# Side-chain choices in a minibinder against a DUF5590 protein

The target was a DUF5590 domain-containing protein from Priestia taiwanensis: MYYYIMNSKIPNETEALNRAKQEANITEVYSTNYYHGTCAKERENCSGETNAYTVFIGADNEDAEVIVFIPEEGGEAVSVKKDEGITEEKALSLVTAHDDVAEMKSIRLGIDVHNRPIWEFTFVDTRGLLTYRQVIFKTGELSSRYALPK

The starting binder had 64 residues: MDEELSFNQLKSFLYKYAQDQGKDYEKDEPYKKALKLLDYNSKKDLTDEEFEELVKEIYKIIEQ

Predicted structure:
Amino acid sequence: MYYYIMNSKIPNETEALNRAKQEANITEVYSTNYYHGTCAKERENCSGETNAYTVFIGADNEDAEVIVFIPEEGGEAVSVKKDEGITEEKALSLVTAHDDVAEMKSIRLGIDVHNRPIWEFTFVDTRGLLTYRQVIFKTGELSSRYALPK
Amino acid sequence: MDEELSFNQLKSFLYKYAQDQGKDYEKDEPYKKALKLLDYNSKKDLTDEEFEELVKEIYKIIEQ
């Protein structure tokens, strides 16, 4: 069975969806993604060194568009309305204006080590280094950045 | 200015990199080899220089 290619590696998706319905009142799901992060308060309340999140974008019972982060390994779900933060387009403009981007690889919603929703950018910078840049979803503040040495 | 990587961020990076390639880091090479190397070194008290060399080794393994 070659299911793993078709399933995009979202373990426990059904349980995560049930939590999103009950805890964030999501009633319609537009997309589902998986984010590999580091635990909120990363050294204390995680069962492991990392924590992954199932990320739902959808509508709640008041027809508001919401983003819901369900941690795989425990911890509280995080929910925000999409209009409480900056758009992907705005976040992209901030990153390209501030960072020396040579090649953008990906943009995804995630959550940082302080349990704040983020836009996370993966790009190759003008030094040729693969770089991860976070932008705070609610404020547009450019926050964590790390690059892999060669 | 770049932040220093931690072990947790390096492990998270490996997972993200495999995901971006549509691969399973537990089953697919070269990510499985890289994860074993990372886990082996997680038990050690590495100097900053040794950790930087580990980061480069991990990246070399998966970039091939």

The site lay mainly on target strands bearing aromatic residues (Tyr34, Tyr35, His36, Tyr132, Tyr146) and charged ones (Arg108, Glu120, Arg145), with loops supplying Glu49, Arg127 and Leu148 to Lys150. The binder met it with an N-terminal loop and helices 1 and 3.

Every structure and outcome here came from prediction, and none was measured in an assay. Each design was made from the running best and compared with it. Substituted residues are the binder's, and the partners they touch are the target's.

## 1. p.Phe13Ile

Phe13, in helix 1, lay against target Leu130, Tyr132 and Leu148. With isoleucine, the design was predicted to bind more tightly and became the running best. Ile13 kept Tyr132 and Leu148, while binder Ser12 moved its hydrogen bond from the His36 backbone to Thr38. A smaller hydrophobic group may have let the helix settle more comfortably.

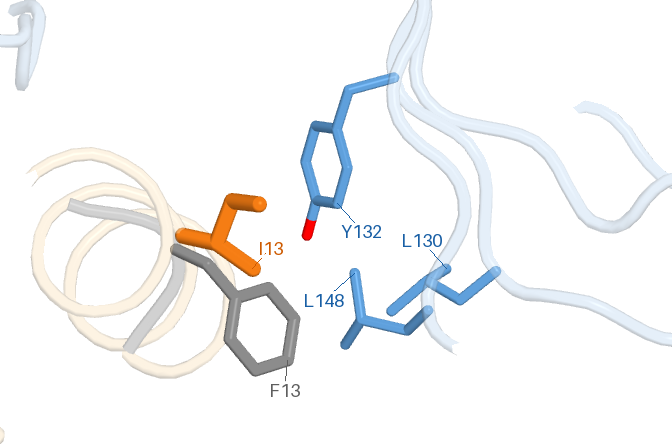
Close-up of p.Phe13Ile with Leu130, Tyr132 and Leu148, showing the old side chain in gray, the new one in orange and target residues in blue. These views use one predicted model apiece and draw its polar contacts as dashes; the description keeps to bonds found in a majority of the models.

## 2. p.Asp2Phe

In the N-terminal loop, Asp2 formed salt bridges with target Arg127 and Arg145. The substitution scored below the running best. Phe2 found no stable partner, and binder Glu3 lost its hydrogen bond to Ser144. The arginines probably needed an opposite charge to hold this loop.

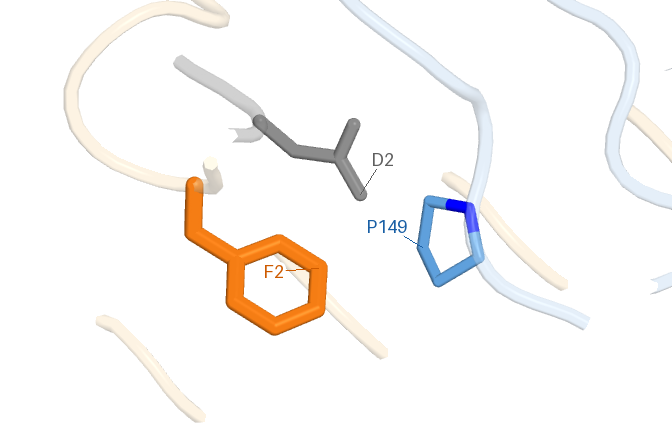
The p.Asp2Phe substitution with target Pro149, the old binder overlaid on the new pose.

## 3. p.Asn8Asp

Asn8, in helix 1, rested against target Glu49. Predicted affinity was about the same with aspartate, which was not kept. Asp8 only grazed Thr38 and Cys39, and binder Lys11 lost its salt bridge to Glu49, suggesting that these Glu49 contacts contributed little.

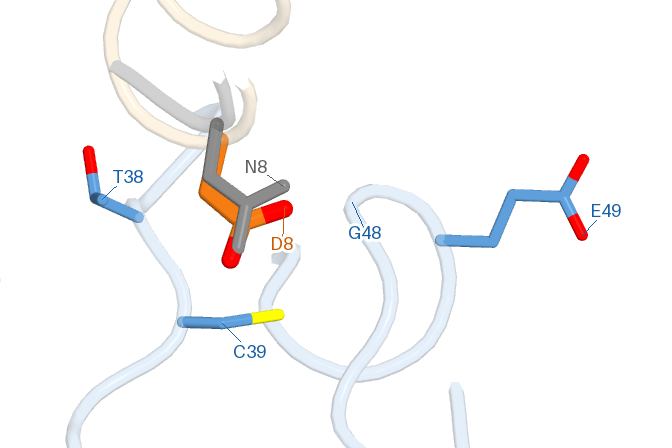
The p.Asn8Asp substitution with target Thr38, Cys39, Gly48 and Glu49.

## 4. p.Lys56Arg

Lys56, in helix 3, touched target Pro149 and Lys150. The design scored level with the running best, so lysine stayed. Arg56 kept both contacts and added a hydrogen bond to the Lys150 backbone, but either long, basic side chain seemed adequate.

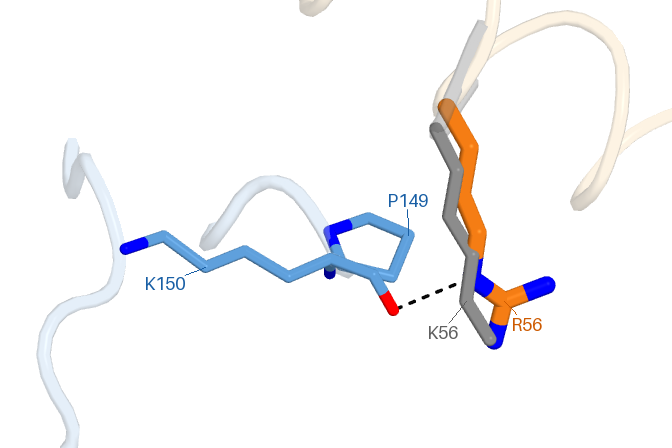
The p.Lys56Arg substitution with target Pro149 and Lys150.

## 5. p.Gln9Tyr + p.Tyr59Trp

Gln9, in helix 1, touched target Thr38 and hydrogen-bonded to Tyr146, while Tyr59, in helix 3, lay against Leu130, Leu148 and Lys150. The pair came out behind in the prediction. Tyr9 kept only Thr38, Trp59 lost Lys150, and binder Lys56 left Pro149. The larger side chains may have fitted poorly, though neither could be blamed individually.

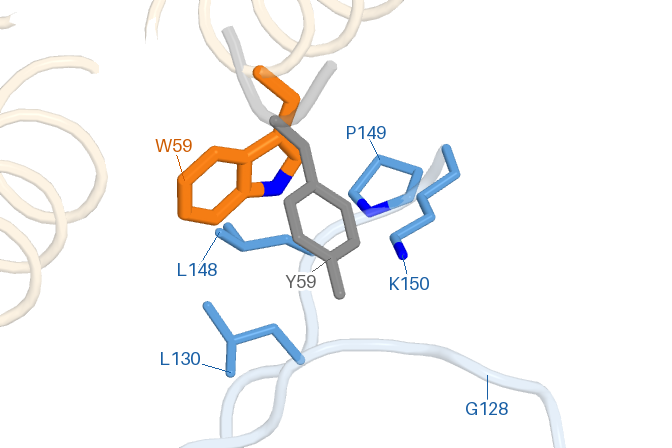
The p.Tyr59Trp substitution with target Gly128, Leu130, Leu148, Pro149 and Lys150.

## 6. p.Lys16Glu

Lys16, in helix 1, lay among target Tyr35, His36 and Tyr132, with a hydrogen bond to Tyr35 and a salt bridge to Glu120. Reversing its charge lowered predicted affinity. Glu16 paired with Arg108 and still touched Tyr132, but it lost Tyr35 and His36 and placed a negative charge near Glu120. The new salt bridge apparently could not replace the lysine's network.

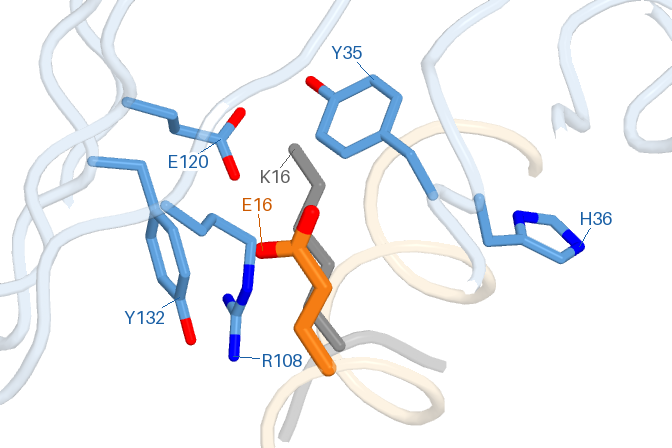
The p.Lys16Glu substitution with target Tyr35, His36, Arg108, Glu120 and Tyr132.

## 7. p.Gln19Val

Gln19, further along helix 1, hydrogen-bonded to the backbone of target Tyr34. The valine design scored far below the running best. Val19 merely brushed Asn7 and His36, and binder Glu3 and Gln9 lost interactions with Tyr146. Glutamine's long, polar side chain probably anchored the helix to the strand, a bond that valine's side chain cannot make.

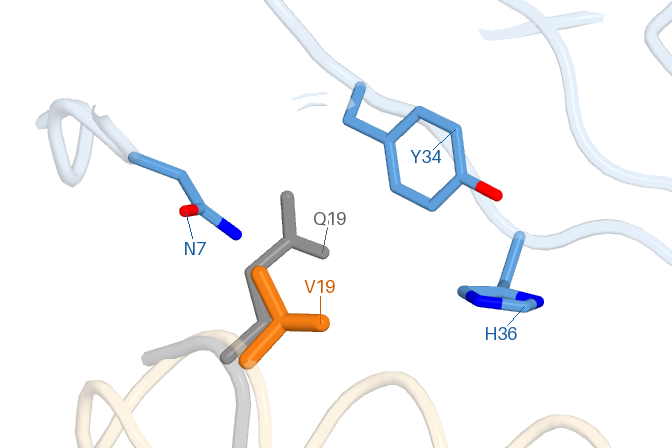
The p.Gln19Val substitution with target Asn7, Tyr34 and His36.

## 8. p.Glu3Leu

Glu3, in the N-terminal loop, hydrogen-bonded to target Ser144 and Tyr146, and its backbone paired with that of Arg145. With leucine, the design was predicted to bind more weakly. Leu3 made no lasting contact, and even the backbone pairing disappeared, so the acidic side chain may have helped hold the loop against the strand.

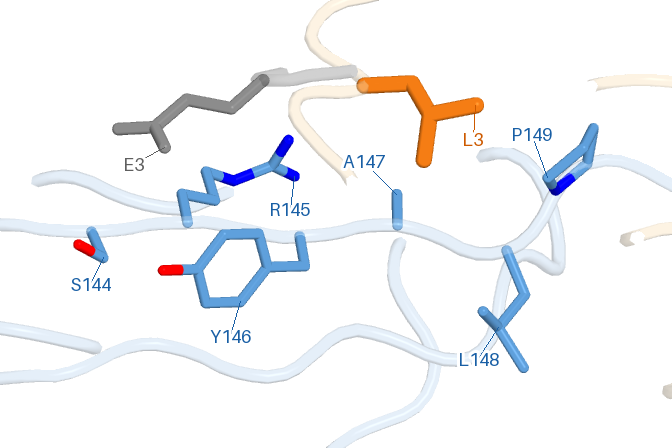
The p.Glu3Leu substitution with target residues Ser144 to Pro149.

## 9. p.Glu63Asp

Near the end of helix 3, Glu63 formed a salt bridge with target Lys150. Shortening it left predicted affinity essentially unchanged, and glutamate was retained. Asp63 had no consistent partner, suggesting that this peripheral bridge was dispensable.

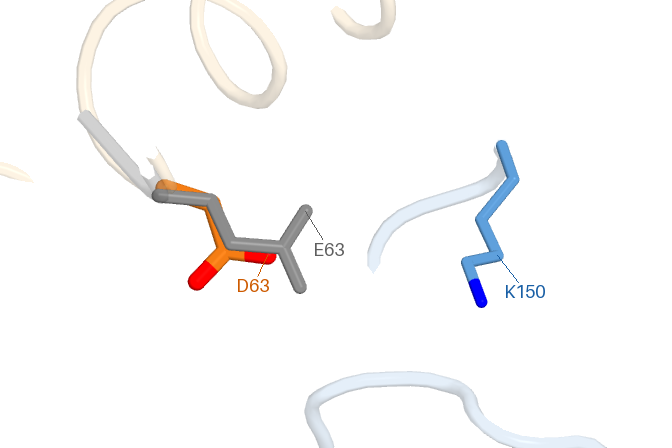
The p.Glu63Asp substitution with target Lys150.

## 10. p.Glu3Arg + p.Tyr25Arg

Glu3 held target Ser144 to Tyr146, and Tyr25, in the loop after helix 1, touched His36. Together the substitutions scored below the running best. Arg25 still reached His36, but Arg3 lost its partners, the binder shifted, and its Asp2 parted from Arg127. A positive charge near the target's arginines was a plausible cause, although the substitutions were not separated.

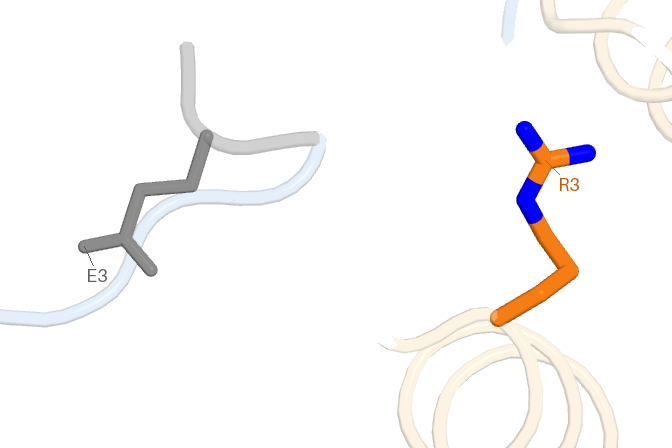
The p.Glu3Arg substitution, with the old binder overlaid on the new pose and no target residue close enough to draw.

## 11. p.Asp20Ala

Asp20, in helix 1, formed a salt bridge with target Arg108. Alanine came out behind in the prediction. It hardly reached Arg108, and binder Glu3 and Gln9 lost interactions with Tyr146. Removing the charge pair was the likeliest explanation.

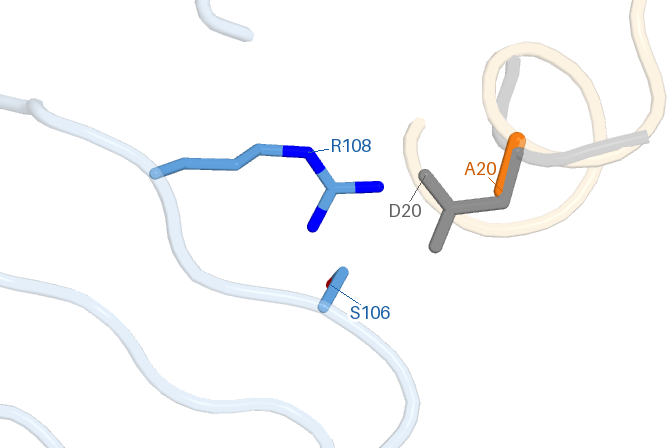
The p.Asp20Ala substitution with target Ser106 and Arg108.

## 12. p.Asp24Glu

Asp24, in the loop after helix 1, had no persistent target contact in the running best. Glutamate scored about the same and was not adopted. It found no partner either, and binder Tyr25 left His36 at no evident cost.

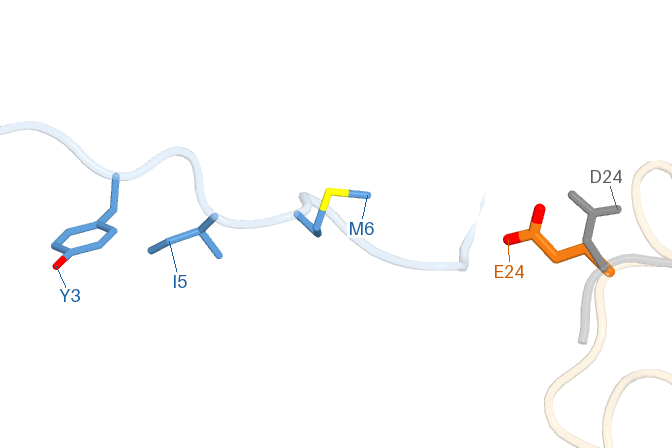
The p.Asp24Glu substitution with target Tyr3, Ile5 and Met6.

## 13. p.Gln9Ile

Gln9 lay against target Thr38 and Tyr146, hydrogen-bonding to the latter. Predicted affinity was higher with isoleucine, and this design became the running best. Ile9 touched both residues without the hydrogen bond. A compact hydrophobic group probably suited the Tyr146 ring, which the bulkier tyrosine in design 5 had failed to contact.

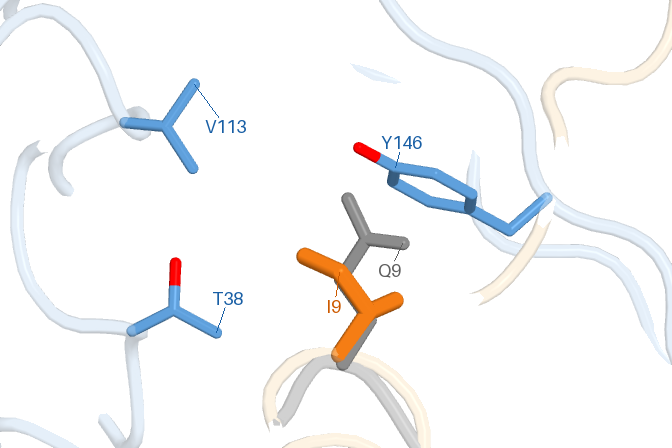
The p.Gln9Ile substitution with target Thr38, Val113 and Tyr146.

## 14. p.Asp20Gln

Asp20 now hydrogen-bonded to target Ser106 as well as pairing with Arg108. The glutamine design was predicted to bind more weakly. Gln20 only skimmed Lys105, Ser106, Arg108 and Thr122. Taken with the alanine result, this suggested that the position needed negative charge and that polarity alone was insufficient.

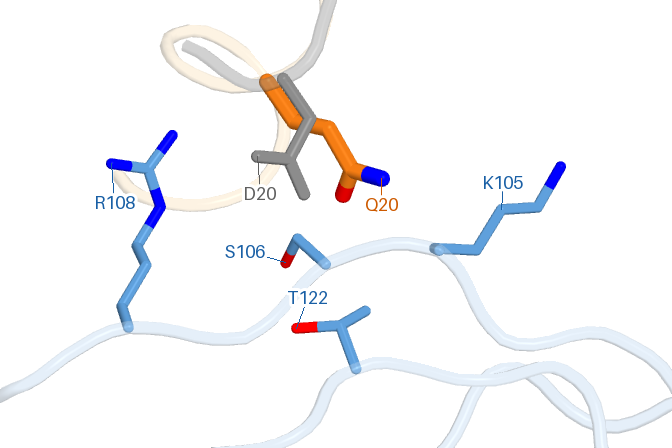
The p.Asp20Gln substitution with target Lys105, Ser106, Arg108 and Thr122.

## 15. p.Lys16Ile

Lys16 still bonded to target Tyr35 and Glu120 while lying against His36 and Tyr132. Isoleucine lowered predicted affinity sharply. It touched only Arg108 and Tyr132, and binder Tyr15 and Gln19 lost Thr50 and His36, respectively. Like the glutamate result, this pointed to a need for both reach and positive charge.

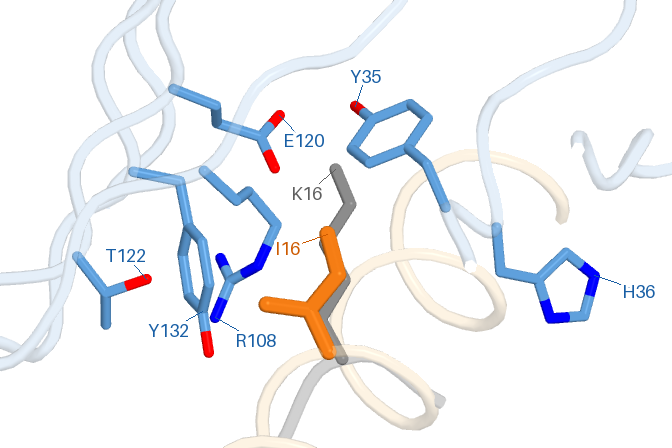
The p.Lys16Ile substitution with target Tyr35, His36, Arg108, Glu120, Thr122 and Tyr132.

## 16. p.Tyr59Phe

Tyr59 rested against target Leu130, Leu148 and Lys150. Without its hydroxyl, the design scored on a par with the running best, and tyrosine stayed. Phe59 kept only Leu148, while binder Leu5, Gln19 and Glu52 picked up Leu148, Arg108 and Pro149, respectively. The hydroxyl appeared optional, perhaps because these gains offset the losses.

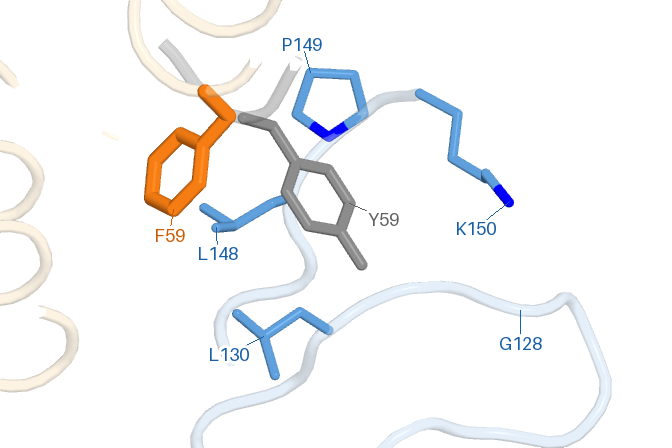
The p.Tyr59Phe substitution with target Gly128, Leu130, Leu148, Pro149 and Lys150.

## 17. p.Glu3Asp + p.Asn8Ala

Glu3 hydrogen-bonded to target Ser144 and the Arg145 backbone and touched Tyr146, while Asn8 bonded to the Gly48 backbone. The pair came out ahead in the prediction, and both substitutions were carried forward. Asp3 kept the backbone pairing and Tyr146, trading Ser144 for a further hydrogen bond to the Arg145 backbone. Ala8 nestled against Gly48 and Glu49, and binder Glu52 reached Pro149. The shorter acid may have secured the loop, and alanine generally favors helices, but their contributions could not be separated.

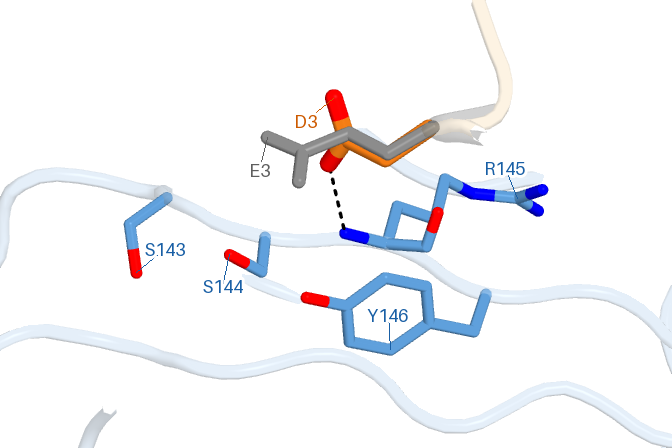
The p.Glu3Asp substitution with target Ser143, Ser144, Arg145 and Tyr146.

## 18. p.Met1Ser

Met1, at the binder's N-terminus, made only glancing contact with target Arg145. Serine brought no appreciable change in predicted affinity and was not kept. It was just as loosely engaged, which probably explained why the side chain mattered little.

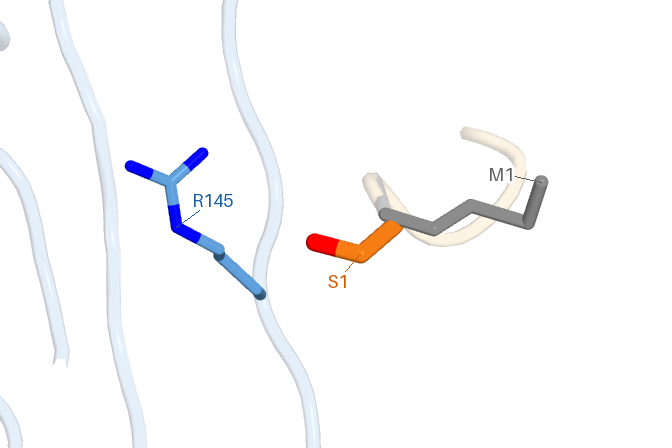
The p.Met1Ser substitution with target Arg145.

## 19. p.Asp2Glu + p.Gln19His

Asp2 paired with target Arg127 and Arg145, while Gln19 bonded to the Tyr34 backbone and touched His36. This design scored below the running best. Glu2 preserved the salt bridges and touched Ala147, but approached the like-charged Asp125. His19 had no stable contact, and binder Lys16 and Tyr25 left His36. Losing Gln19 would fit the valine result, though repulsion at Glu2 may also have contributed.

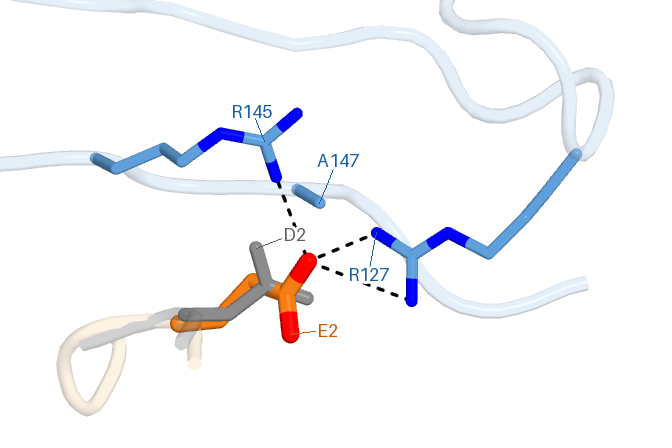
The p.Asp2Glu substitution with target Arg127, Arg145 and Ala147.

## The resulting binder

Design 17 was the best overall, carrying p.Glu3Asp + p.Asn8Ala + p.Gln9Ile + p.Phe13Ile. It scored far above the starting binder, and its interface was predicted with confidence.

Its sequence was: MDDELSFAILKSILYKYAQDQGKDYEKDEPYKKALKLLDYNSKKDLTDEEFEELVKEIYKIIEQ

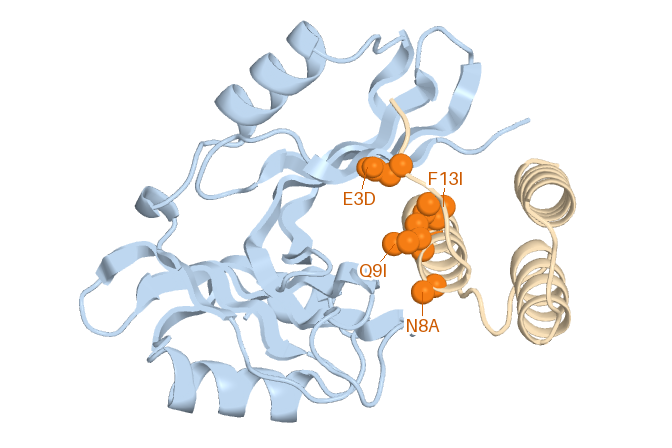
The final complex, with the target in pale blue, the binder in pale orange and side chains that differ from the start as orange spheres.

## What the predictions favored

Helix 1 carried much of the interface. The predictions favored binder Lys16 reaching target Glu120 and Tyr35, Gln19 bonding to the Tyr34 backbone, and Asp20 facing Arg108. They also favored compact hydrophobic side chains, with binder Ile9 against Tyr146 and Ile13 against Tyr132 and Leu148.

The binder's N-terminal loop did best with acids: Asp2 for target Arg127 and Arg145, and Asp3, tested only alongside Ala8, for the Arg145 backbone. Helix 3 was more tolerant, accepting lysine or arginine at position 56 and tyrosine or phenylalanine at 59 against the target's C-terminal loop. Binder positions 1, 24 and 63 made little difference in the variants tried.

The changes to avoid, according to the predictions, were above all branched hydrophobic residues at binder positions 16 and 19, followed by charge reversal at 16 and loss of the acid at 2, 3 or 20. Enlarging positions 9 and 59 together was also disfavored.